The starting design is a 65-residue minibinder that lays two helices against a largely helical target, a DUF4164 domain-containing protein from Cyanophyceae.

Target sequence: MNQLRRQLANAVERIKILELDLEPDGRISEAFSALEEHMDSRFDQMDSRFDRIENRLERMEHQFNRLQGKMEVMLESITGLGDLPEDET

Starting binder: SLSPEERARKFRELRDAVNEAYDLIGQAADLEAPLDPEGSRQEHEQAARGREEFLRYLDEEARRS

Computed backbone of the complex, before any changes:
Amino acid sequence: MNQLRRQLANAVERIKILELDLEPDGRISEAFSALEEHMDSRFDQMDSRFDRIENRLERMEHQFNRLQGKMEVMLESITGLGDLPEDET
Amino acid sequence: SLSPEERARKFRELRDAVNEAYDLIGQAADLEAPLDPEGSRQEHEQAARGREEFLRYLDEEARRS
Repeated sequence: MNQLRRQLANAVERIKILELDLEPDGRISEAFSALEEHMDSRFDQMDSRFDRIENRLERMEHQFNRLQGKMEVMLESITGLGDLPEDET
Repeated sequence: SLSPEERARKFRELRDAVNEAYDLIGQAADLEAPLDPEGSRQEHEQAARGREEFLRYLDEEARRS
């Protein structure tokens, strides 16, 4: 993600430089600036979306680990209802 | 101060930079596809529309004198 963000920022900067070269009287259109903002917004949406997916994955991992731990405690409670010593000796 | 040939070349370079930017947006959407395939499709569709609008605007500006 950070590499893609950097590459996209570089492409946007090239667009700005080329636009300045093409605007001899400084009339580079407000519409072009609006399109640049649109591209920045899409990049931000993609970055935010990636963060949300990472957060969901972290939550799923925590929920899985919590469930696994609860099953282990529940199993110990069932086998330890009398808290009896193991008789494997 | 740009010759007509230099102006045309600069517009072609600008189109290339716009296409590169939207290709990168598509690559980001592809990274999300295994986790959210519907979201990735929506981003590709939105990017395709944005690219088309941007290139159409550039073509109009290239013809403006």

Helix 1 supplies most of the interface, running along target L4, L8, I15, L18 and L22. Helix 2 rests on target A31, F32, L35 and M39 and forms a salt bridge with target R42. All structures and binding outcomes here are computed, and none has been checked by experiment. Mutations always refer to the binder.

## Q46E

What happens when Q46, which grazes target R42 and Q45 from helix 2, becomes glutamate?

Prediction: Computed binding is essentially unchanged, so the starting design stays. E46 makes a backbone hydrogen bond to target R42, but its new charge finds no salt bridge.

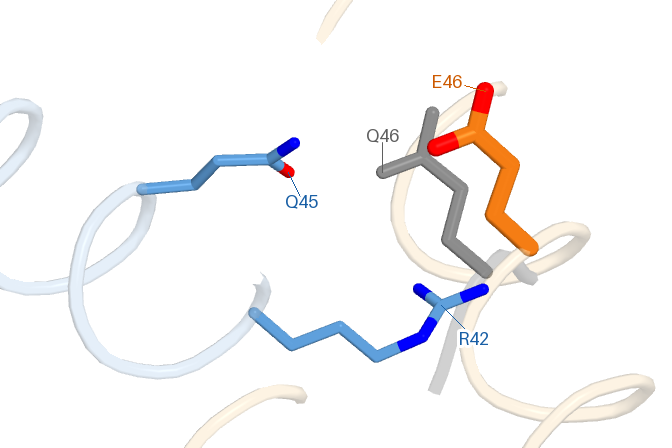
Q46E near target R42 and Q45, with the old side chain gray, the new one orange and target residues blue. These views use one predicted model apiece and draw its polar contacts as dashes; the discussion ignores those that don't recur across predictions.

## E61R

E61 on helix 2 only brushes target S29. What does reversing its charge do?

Prediction: The variant comes out ahead, and E61R is kept. The pose shifts, and R61 forms a salt bridge with target E23. Removing a negative charge near this acidic loop probably helps.

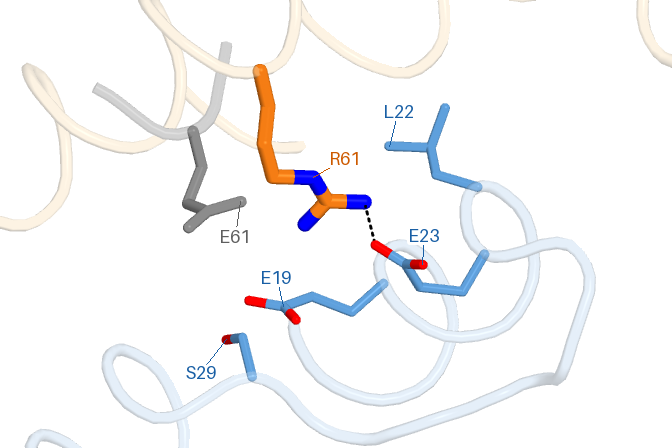
E61R with target E19, L22, E23 and S29.

## L2M, L14P, E43Q and Y57F

Binder L2 grazes target D21 and L22, while binder L14 lies against target I15, L18 and E19. On helix 2, E43 bonds with target H38 and R42, and Y57 touches target S29 and A31. What if all four change?

Prediction: Computed binding drops sharply, no reliable pose emerges, and the variant is discarded. Proline may disrupt helix 1, though its effect is not isolated.

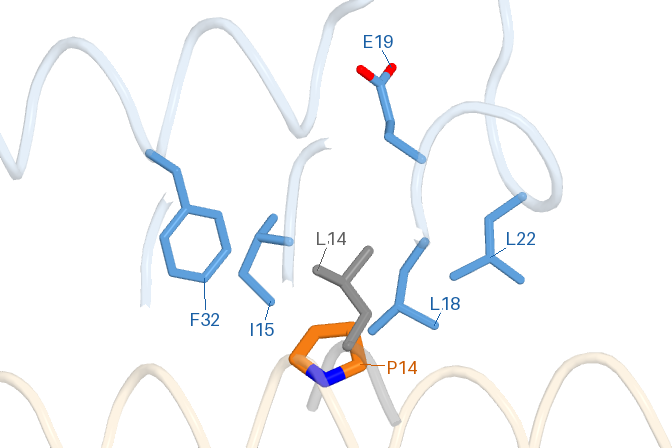
L14P with target I15, L18, E19, L22 and F32.

## F11R

How does arginine fare in place of F11, which leans on target L22 from helix 1?

Prediction: F11R is predicted to strengthen binding and is carried forward. R11 still touches target L22, binder R7 gains a hydrogen bond to that residue's backbone, and binder K10 reaches target L18. Arginine plausibly preserves packing while suiting the acidic surroundings.

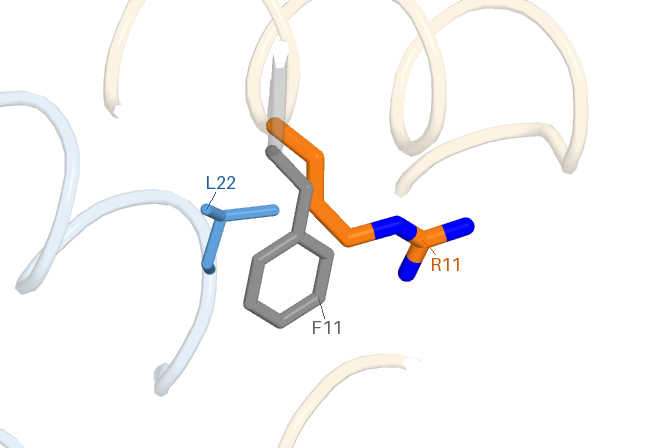
F11R beside target L22.

## A17I

A17 on helix 1 sits against target I15. What comes of enlarging it to isoleucine?

Prediction: The variant falls behind the best design so far. I17 touches target A11, R14 and I15, but binder E20 and Y57 lose packing against target A11 and S29, respectively. Branching close to the backbone may fit awkwardly here.

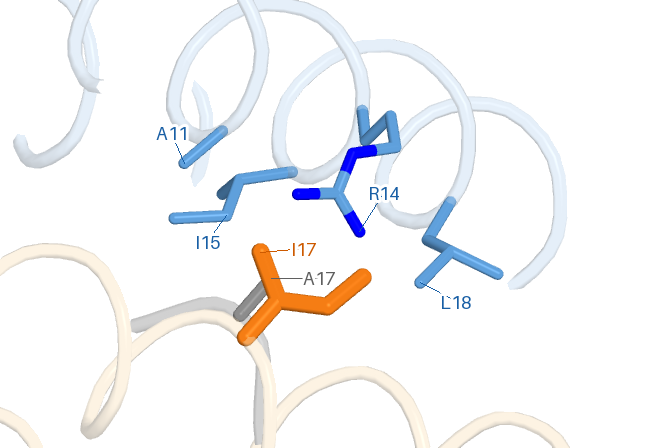
A17I with target A11, R14, I15 and L18.

## L14W, A17Q, Y22F and F54M

On helix 1, L14 touches target I15, L18 and E19, A17 meets target I15, and Y22 meets target L35. On helix 2, F54 contacts target I15, A31, F32 and L35. How do these mutations act together?

Prediction: Computed binding goes up, and all four are kept. W14 retains leucine's partners, adds target L22, E23 and I28, and hydrogen-bonds to the backbone of target I15. Q17 adds target R14, F22 adds target F32, and M54 covers target I28, A31 and F32. Binder R11 also gains a salt bridge with target E23. Tryptophan's broad ring is a plausible contributor, but the credit belongs to the set.

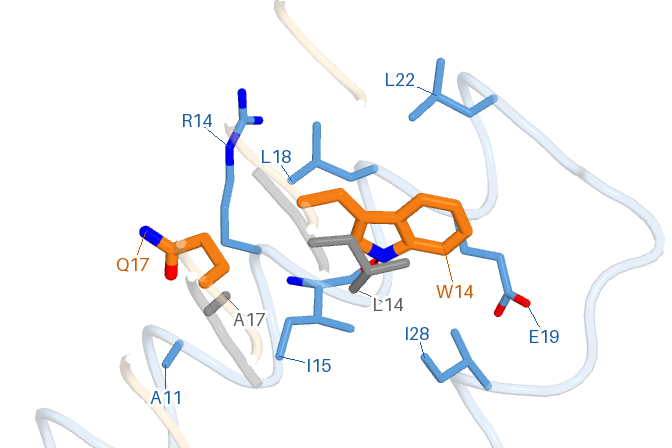
L14W and A17Q with target R14, I15, L18, E19, L22 and I28.

## R11K

R11 now touches target L22 and pairs with target E23. What if lysine carries the charge instead?

Prediction: The predicted effect is negative, so arginine stays. K11 keeps the packing but loses the salt bridge, suggesting that arginine's reach and shape matter beyond its charge.

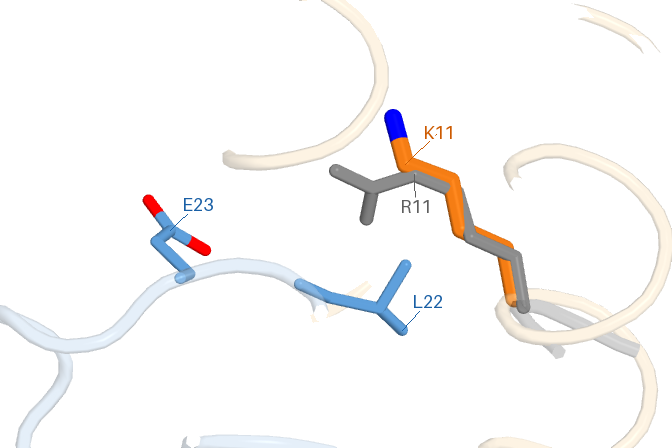
R11K with target L22 and E23.

## A21G, L35F, E43K and L58F

On helix 1, A21 grazes target L8, A11, I15 and F32, while binder L35 meets target R49 and F50. On helix 2, E43 bonds with target H38 and R42, and L58 touches target I28. What follows from replacing all four?

Prediction: The combination is predicted to be severely damaging and is dropped. With no dependable pose, the cause is uncertain: glycine may loosen helix 1, or lysine may repel target R42.

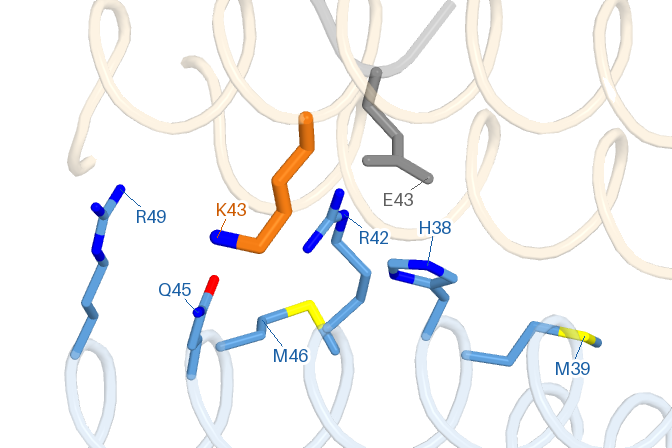
E43K with target H38, M39, R42 and M46.

## R7T

R7 on helix 1 rests on target L22 and hydrogen-bonds to its backbone. What does the shorter threonine do?

Prediction: R7T is predicted to be tolerated, but is not adopted. T7 only skims target L22, so the lost hydrogen bond seems dispensable.

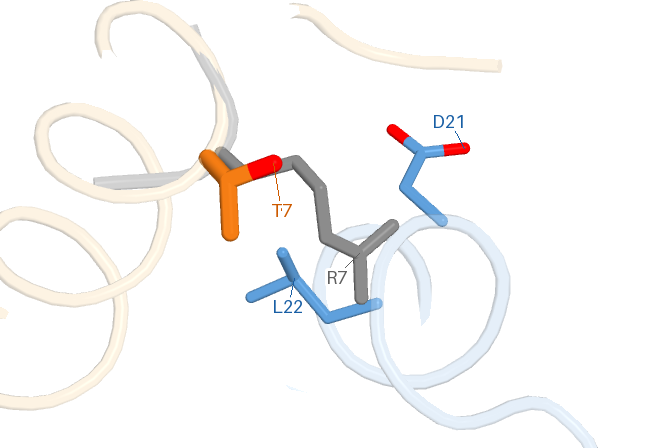
R7T beside target D21 and L22.

## R61L

R61 touches target E23 and forms salt bridges with it and target D25. How does uncharged leucine compare?

Prediction: Computed binding holds about level, and R61 stays. L61 still touches target E23, without either salt bridge. The earlier gain may therefore owe more to removing glutamate than to adding a positive charge.

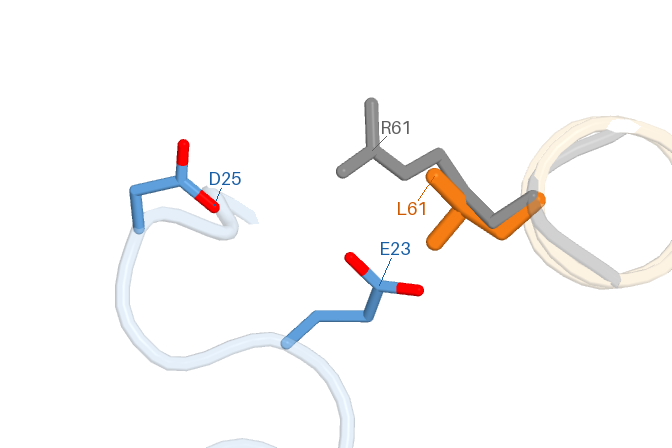
R61L with target E23 and D25.

## E43A

E43 hydrogen-bonds to target H38 and forms a salt bridge with target R42. What if it is trimmed to alanine?

Prediction: The predicted effect is neutral, and E43 is retained. A43 loses both bonds and merely brushes target R42. Such polar pairs may gain little over interacting with water.

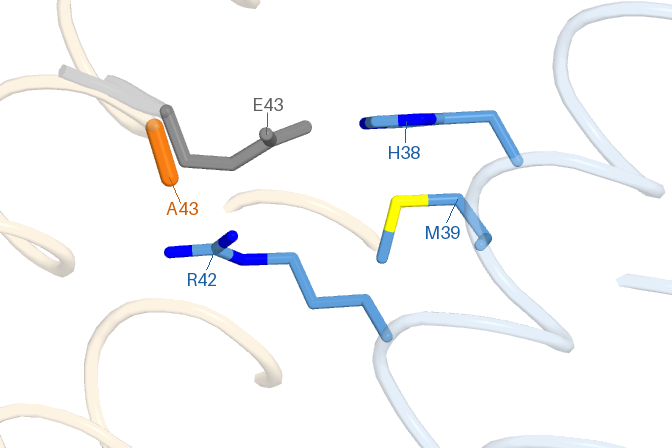
E43A with target H38, M39 and R42.

## I25F

I25 on helix 1 nestles among target L8, L35 and M39. What does phenylalanine do there?

Prediction: I25F is predicted to weaken binding greatly and is set aside. F25 touches target L35, H38 and M39 but loses target L8, and binder G39 loses its backbone hydrogen bond to target R42. The rigid ring probably fits this space poorly.

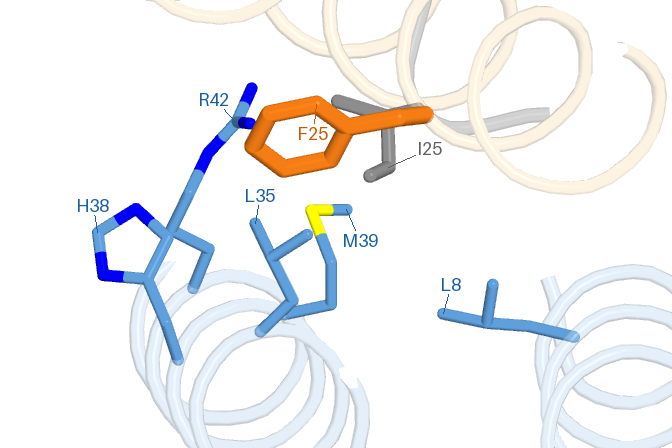
I25F with target L8, L35, H38, M39 and R42.

## R7W, F22M, I25M and D36T

Binder R7 holds target L22, binder F22 touches target F32 and L35, and binder I25 meets target L8, L35 and M39. In the binder's loop, D36 pairs with target R49. What is their joint replacement expected to do?

Prediction: The variant comes out far behind and is not kept. It cannot be placed reliably on the target, so contacts cannot show which mutation is responsible.

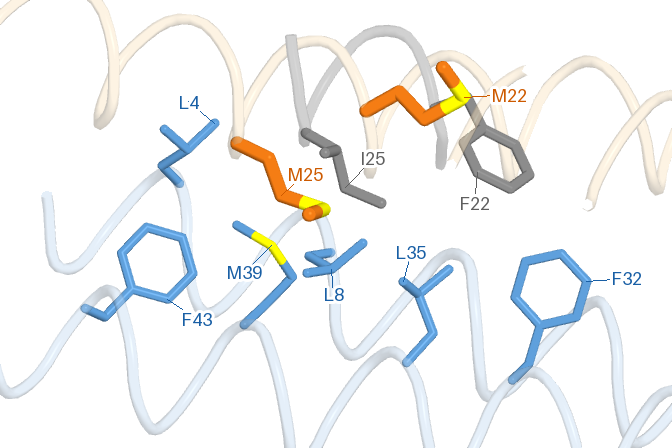
I25M and F22M laid onto the earlier design's pose, with target L8, F32, L35 and M39.

## I25Y

What if I25, between target L8, L35 and M39, becomes tyrosine?

Prediction: Computed binding goes down, and isoleucine stays. Like phenylalanine, Y25 keeps target L35 and M39 but loses target L8, again suggesting that a compact aliphatic side chain fits better than a ring.

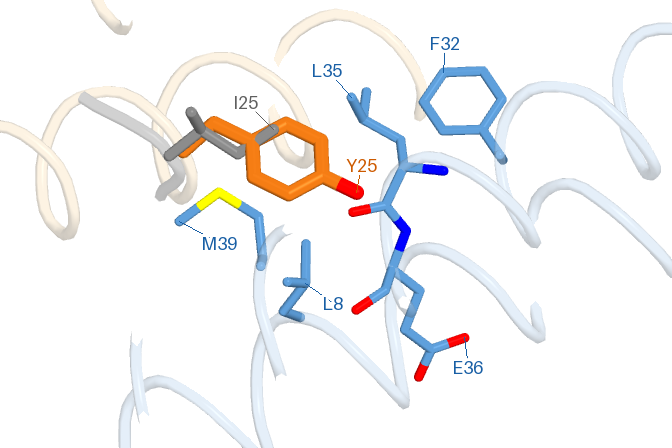
I25Y with target L8, F32, L35, E36 and M39.

## V18K

V18 on helix 1 lies against target I15 and F32. How does lysine fare here?

Prediction: The predicted effect is strongly negative, so valine remains. K18 forms a salt bridge with target E19 but loses target F32, while binder R11 and W14 lose their polar bonds to the target. The new ion pair apparently cannot repay the cost of putting charge in a hydrophobic patch.

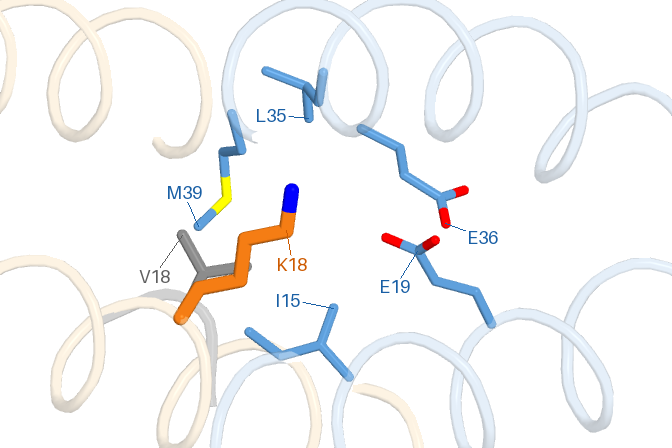
V18K with target I15, E19 and L35, the old binder laid onto the new pose.

## W14K, V18W, A21V and R61N

Binder W14 spans target residues from I15 to I28, binder V18 touches target I15 and F32, and binder A21 grazes both, along with target L8 and A11. R61 pairs with target E23 and D25. What happens when all four are exchanged?

Prediction: Computed binding falls steeply, and none is kept. K14 retains only target L18 and L22, W18 adds target M39, V21 makes only glancing contacts, and N61 has no stable partner. Losing tryptophan's packing at position 14 may contribute, though the mutations cannot be separated.

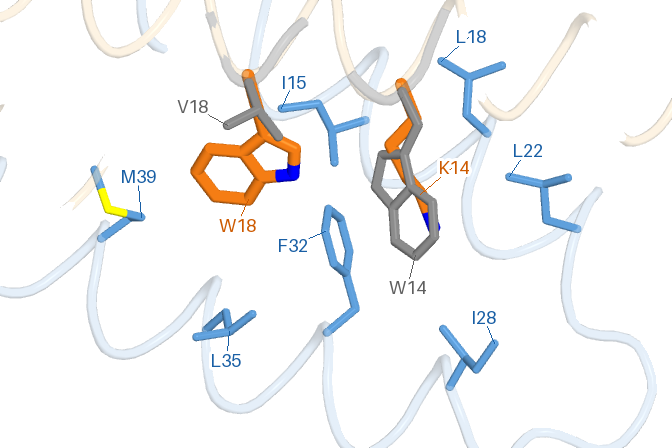
W14K and V18W with target I15, L18, L22, I28 and F32, the old binder laid onto the new pose.

## Y57N

Y57 on helix 2 rests on target I28. What does the smaller asparagine change?

Prediction: Y57N is predicted to be highly damaging, and tyrosine stays. N57 touches target A31 instead, and binder R11, E13 and W14 lose polar bonds to the target. The ring may help seat both helices.

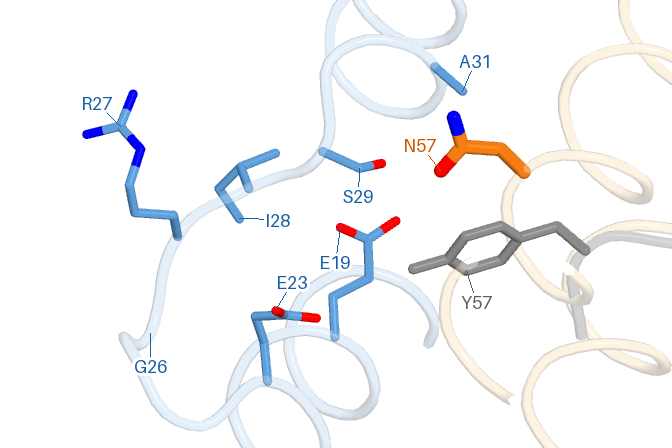
Y57N with target E23, R27, I28, S29 and A31.

## L31I

L31 on helix 1 lightly contacts target L4 and M46. What does its isomer, isoleucine, do?

Prediction: The variant comes out about even with the best design so far and is not adopted. I31 meets target F50, apparently exchanging one minor hydrophobic contact for another.

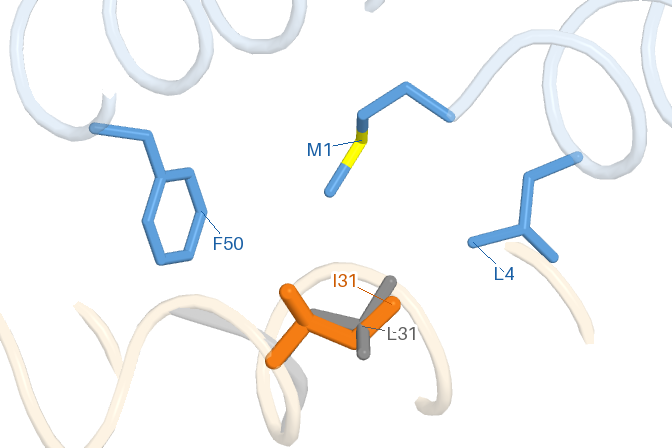
L31I with target M1, L4 and F50.

## The final design

The best design overall carries F11R, L14W, A17Q, Y22F, F54M and E61R, and comes out far ahead of the start in the prediction.

Final binder: SLSPEERARKRREWRDQVNEAFDLIGQAADLEAPLDPEGSRQEHEQAARGREEMLRYLDERARRS

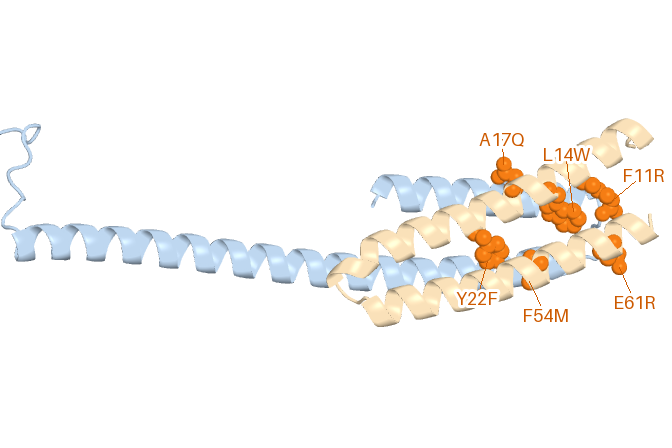
The final complex, with the target pale blue, the binder pale orange and side chains that differ from the start as orange spheres.

## What the target wants

The predictions favor well-fitted hydrophobic packing across target L8, I15, L18, L22, I28, F32, L35 and M39. On the binder, single mutations support nonpolar valine at 18, aliphatic isoleucine at 25 and aromatic tyrosine at 57. A broad tryptophan at 14 is favored as part of a set with Q17, F22 and M54.

Near the target's acidic E23 and D25, the predictions prefer arginine at binder position 11, and arginine or leucine at 61, where glutamate is best avoided. Binder positions 7, 31, 43 and 46 tolerate the single mutations tried, even when polar bonds disappear.

The predictions disfavor isoleucine at binder position 17, lysine at 11 or 18, aromatic rings at 25 and a small polar residue at 57. Proline and glycine within helix 1 are also suspect, though both appear only alongside other mutations.